The target was a phosphoesterase from Bacillota.

Target sequence: MRILVLSDTHGNMVETYLEKINSDGNFDMFIHCGDCCKDVPIISKTINVDKYINVNGNCDRGIEANDIEQVTIGNKKFLITHGHNFGVKRDLEELKRYAENQDIDVVLFGHTHKSYSKYENGILYFNPGSACLPTFGNYSYGILTIEDGKVFDEIIEW

Starting minibinder sequence: QSSPPSAKAIRIAYRRSRQYNSEINALLYYGKAGFYKETIKRLKALRKRVENDPTLVMENIRRVNLNLIDFLLSKNEAKLKAAQ

All structures and binding outcomes here were predicted by computation, not measured.

## Design 1: L72D and K75M

In the L72D/K75M variant, predicted binding was weaker than in the starting design, which remained the incumbent, or best so far. Binder Leu72 had rested against target Thr16, and binder Lys75 had formed a salt bridge with target Glu19. The variant could not be placed reliably, but removing a positive charge and adding a negative one near that glutamate may have hurt.

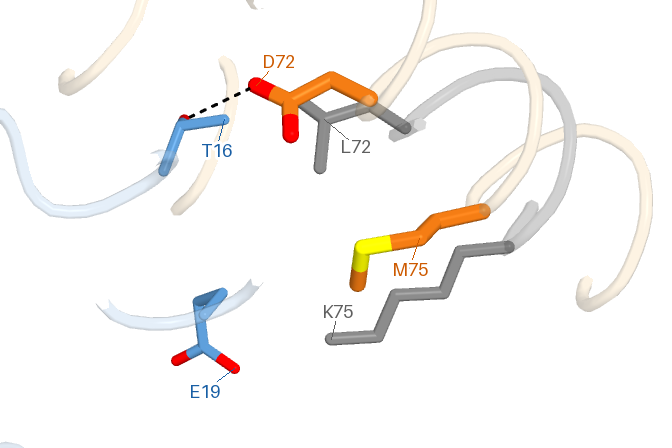
L72D and K75M near target Thr16 and Glu19, with old side chains gray, new ones orange and target residues blue. Here and below, any dashes link polar atoms that lie close in one sampled model; the discussion ignores those that don't recur across predictions.

## Design 2: N25Q

When N25Q was introduced, the modelled complex was weaker. Binder Asn25 had hydrogen-bonded to both the backbone and side chain of target Thr16. Glutamine kept the amide but added a methylene, so exact reach probably mattered, although the new pose was uncertain.

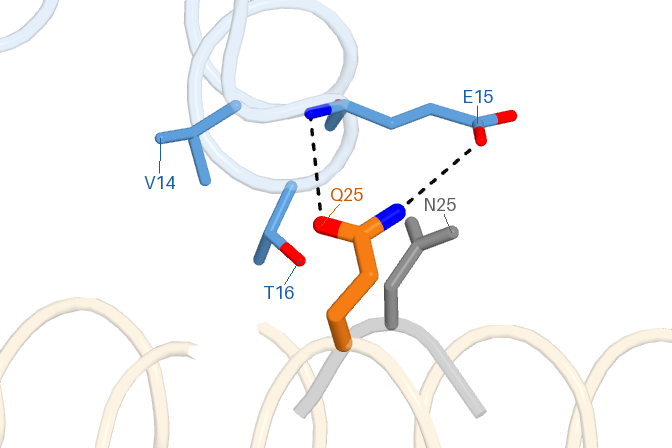
N25Q beside target Val14, Glu15 and Thr16.

## Design 3: L28H and N60H

The L28H/N60H variant was predicted to bind far worse. Binder Leu28 had lain against target Glu15, while binder Asn60 had hydrogen-bonded to the backbone of target Pro134 and Gly137. Rigid imidazole rings may have fitted either site poorly; no dependable pose emerged to distinguish them.

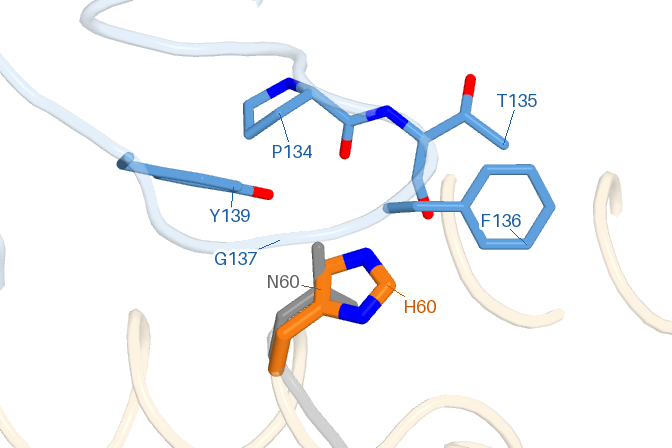
N60H overlaid on the incumbent's pose, near target Pro134 and Gly137.

## Design 4: N21K and V64I

N21K with V64I likely left complex formation about the same, and neither was kept. Binder Lys21 touched target Tyr17, losing asparagine's hydrogen bond to it and contact with target Val14. Binder Ile64 still met target Tyr139 and Trp158 and also reached Tyr17. A loss and a gain may have cancelled.

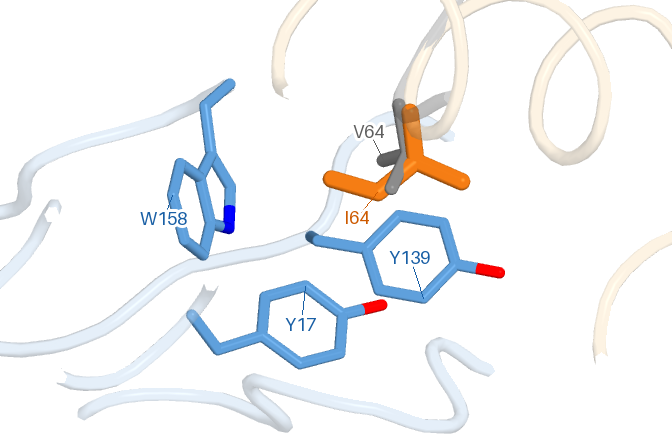
V64I among target Tyr17, Tyr139 and Trp158.

## Design 5: N21I and N25R

Predicted affinity following N21I and N25R turned out lower, with no trustworthy pose. Isoleucine could not reproduce binder Asn21's hydrogen bond to target Tyr17. Arginine, like glutamine earlier, was perhaps too long to preserve binder Asn25's bonds with target Thr16.

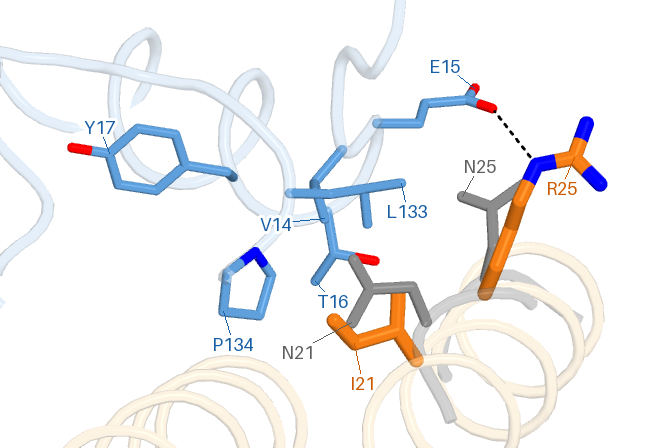
N21I and N25R near target Val14, Thr16 and Tyr17.

## Design 6: L28V and R63M

In the L28V/R63M variant, computed binding was much weaker than in the incumbent, and the geometry was unresolved. The shorter valine may have withdrawn from target Glu15, while methionine lacked the donor groups with which binder Arg63 had hydrogen-bonded to target Asn138.

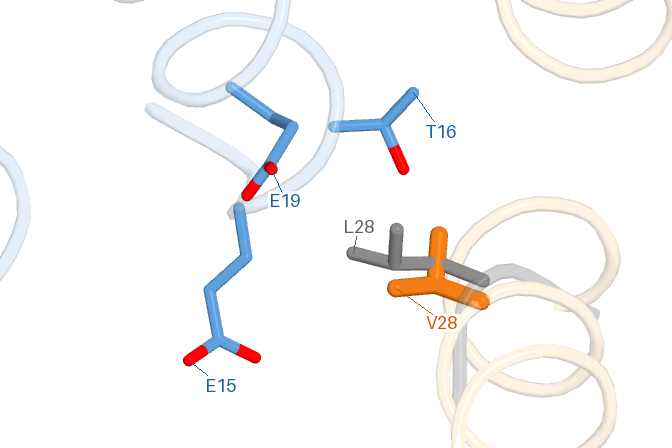
L28V overlaid on the incumbent's pose, near target Glu15, Thr16 and Glu19.

## Design 7: I61F, N67K and F71W

When I61F, N67K and F71W were introduced, the modelled complex was tighter, and this design became the incumbent. Binder positions 61 and 67, previously marginal, now engaged target Leu133 and Trp158, respectively. Binder Trp71 retained target Glu19 and Lys20, gave up Ser23, and reached Thr16 and Trp158.

Elsewhere, binder Leu28 gained contact with target Glu19, while binder Tyr14 and Asn21 lost their respective hydrogen bonds to the target's Pro134 backbone and Tyr17. Broader packing plausibly outweighed those losses, though no single replacement could be credited.

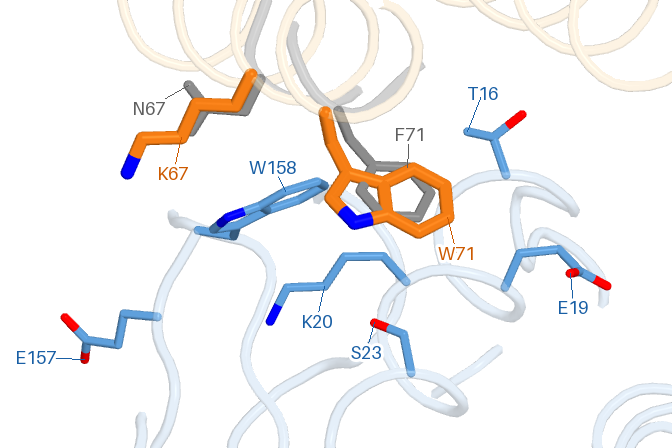
F71W and N67K near target Thr16, Glu19, Lys20 and Trp158.

## Design 8: F61L and R63Q

The F61L/R63Q variant was expected to bind worse. Binder Phe61 had covered target Leu133, and binder Arg63 had hydrogen-bonded to target Asn138. Neither smaller replacement held a steady contact, suggesting insufficient reach. Binder Trp71 also lost touch with target Trp158.

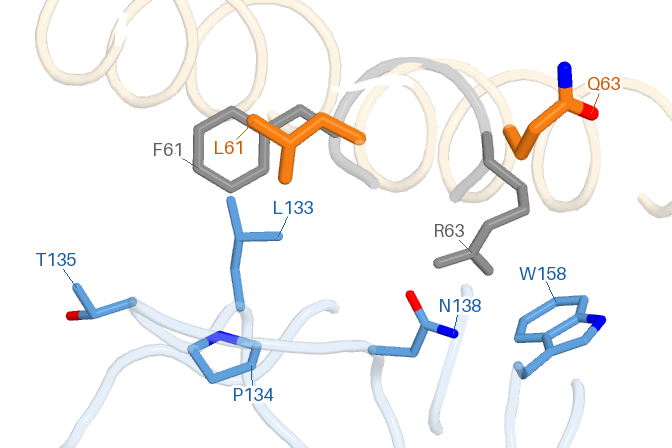
F61L and R63Q near target Leu133, Asn138 and Trp158.

## Design 9: N60D, F61M and L68S

Together, N60D, F61M and L68S likely disfavored complex formation strongly, and no reliable pose was found. Binder Leu68 had nestled against target Thr16, Tyr17 and Trp158, a space that small, polar serine probably filled poorly. Aspartate also lacked binder Asn60's donor for the target Gly137 backbone, and methionine removed the ring beside target Leu133.

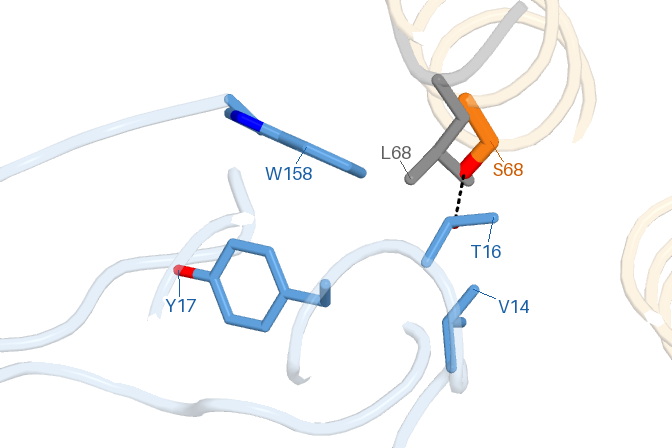
L68S among target Val14, Thr16, Tyr17 and Trp158.

## Design 10: R18L, Y29W and M58A

Computed affinity following R18L, Y29W and M58A turned out lower. Binder Leu18 met target Leu133, whereas arginine had only grazed target Asn12. Binder Trp29 preserved tyrosine's packing and hydrogen bond with target Glu15. Alanine, however, lost binder Met58's contact with target Phe136, a possible source of the decline.

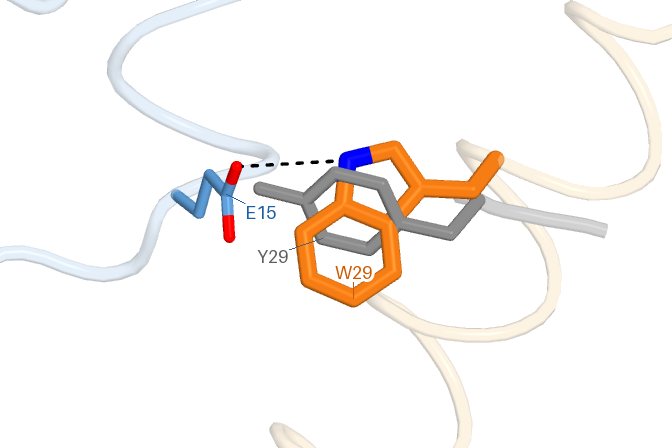
Y29W beside target Glu15.

## Design 11: F61Y and L72E

In the F61Y/L72E variant, predicted binding was far weaker than in the incumbent, and placement was uncertain. Binder Leu72 had only brushed target Thr16, but glutamate, like aspartate earlier, may have been repelled by target Glu19. Tyrosine's hydroxyl could also have been costly beside the target's nonpolar Leu133.

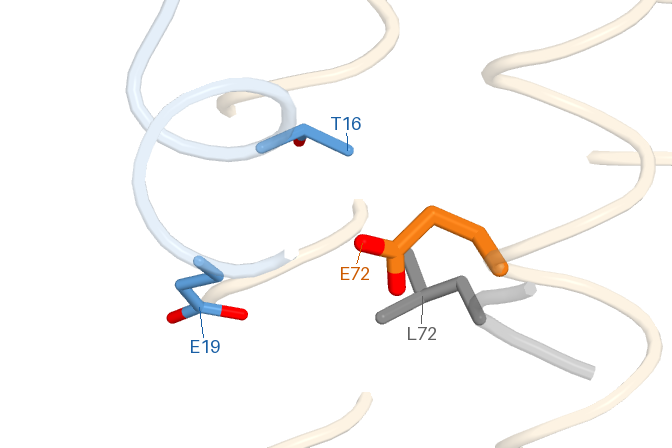
L72E near target Thr16 and Glu19.

## Design 12: N21H and Y29H

When N21H and Y29H were introduced, the predicted complex was tighter, and both were carried forward. Binder His21 stayed against target Val14 and added a hydrogen bond to target Tyr139. Binder His29 maintained the packing and hydrogen bond with target Glu15. The added bond may have helped, but neither replacement was tested alone.

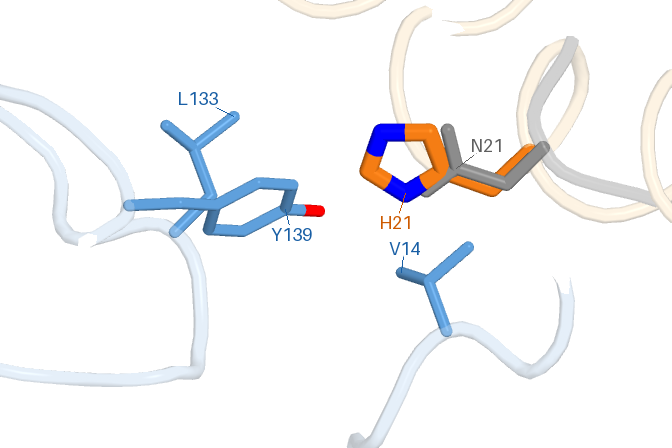
N21H near target Val14, Leu133 and Tyr139.

## Design 13: L28K, M58Q and W71E

The L28K/M58Q/W71E variant was predicted to bind far worse and had no dependable pose. Charged or polar groups replaced binder Leu28 against target Glu15 and Glu19, binder Met58 against target Phe136, and binder Trp71 across the target helix and Trp158. Lost hydrophobic packing was a plausible cause.

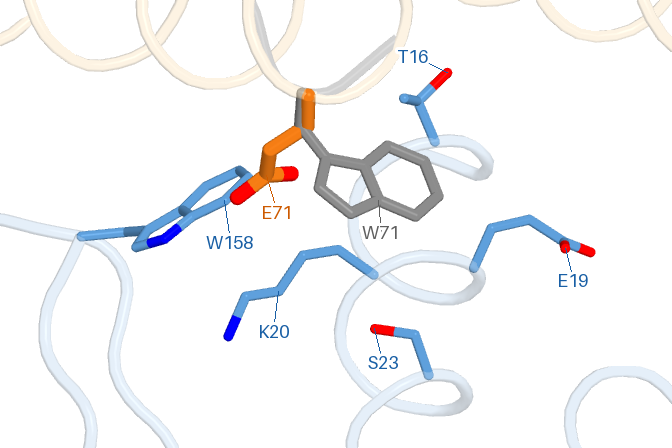
W71E overlaid on the incumbent's pose, near target Thr16, Glu19, Lys20 and Trp158.

## Design 14: H21V and I24M

H21V with I24M likely disfavored complex formation by a wide margin. Binder Val21 still touched target Val14 but could not hydrogen-bond to target Tyr139. Binder Met24 only skimmed target Thr16, where branched isoleucine had packed. Either loss could have contributed.

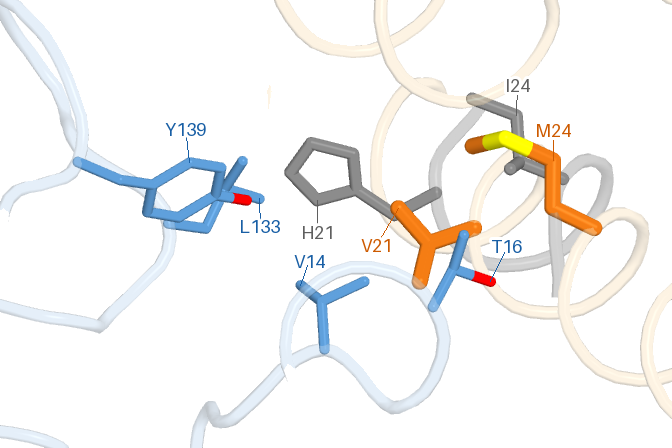
H21V and I24M near target Val14, Thr16 and Tyr139.

## Design 15: V64F

Predicted affinity following V64F turned out far higher, making this design the incumbent. Binder Val64 had contacted target Leu133 and Tyr139; phenylalanine lay against target Val14, Tyr17, Tyr139 and Trp158. Its ring apparently filled this largely aromatic patch better than valine or isoleucine had.

Binder Tyr14 also gained hydrogen bonds to the target's Leu133 backbone and Thr135, and binder Leu28 reached target Thr16. Meanwhile, binder Met58 left target Phe136, and binder Asn60 and Phe61 lost contacts with target Thr135.

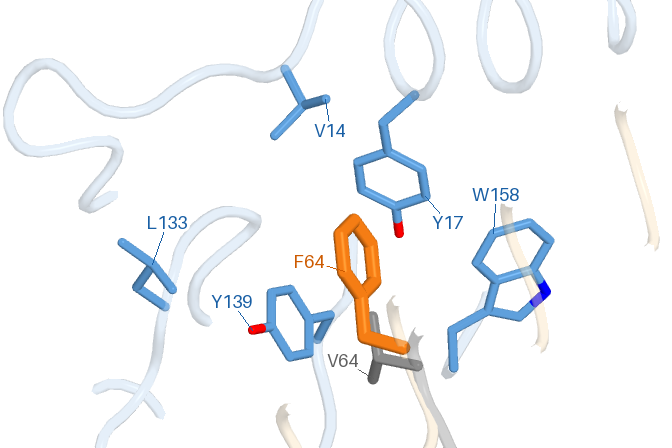
V64F among target Val14, Tyr17, Tyr139 and Trp158.

## What the predictions favored

The best design carried N21H, Y29H, I61F, V64F, N67K and F71W, and was predicted to bind far better than the start.

Final sequence: QSSPPSAKAIRIAYRRSRQYHSEINALLHYGKAGFYKETIKRLKALRKRVENDPTLVMENFRRFNLKLIDWLLSKNEAKLKAAQ

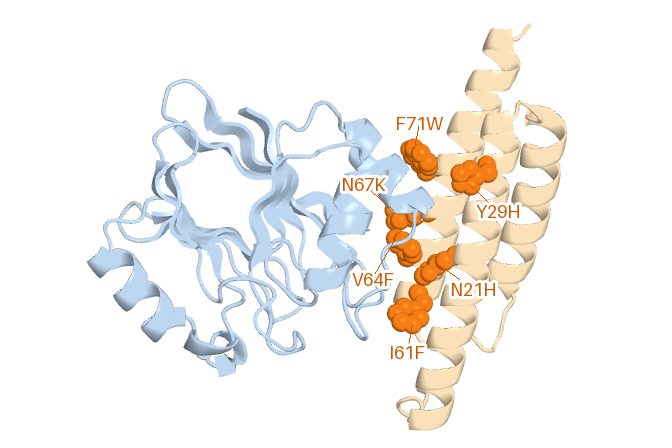
The final complex, with the target pale blue, the binder pale orange and changed side chains as orange spheres.

On the binder's third helix, the predictions favored large hydrophobic side chains: Phe64, the clearest individual gain, with Leu68 and Trp71 around target Trp158, and Phe61 on target Leu133. Binder Lys67 added packing, while binder Asn60 and Arg63 supplied hydrogen bonds to the target loop spanning Pro134 to Asn138.

On the binder's first helix, they favored rings at 14 and 21 near target Leu133, aliphatic packing at 24 and 28, a short amide at 25 for target Thr16, and a hydrogen-bond donor at 29 for target Glu15. Binder Arg18 bonded to target Asn12, and binder Lys32 paired with target Glu19, although positions 14 and 32 were never varied.

The predictions argued against lengthening binder Asn25 and, from combined replacements only, against acids at binder positions 60, 71 and 72 or smaller side chains at 28, 61, 63 and 68.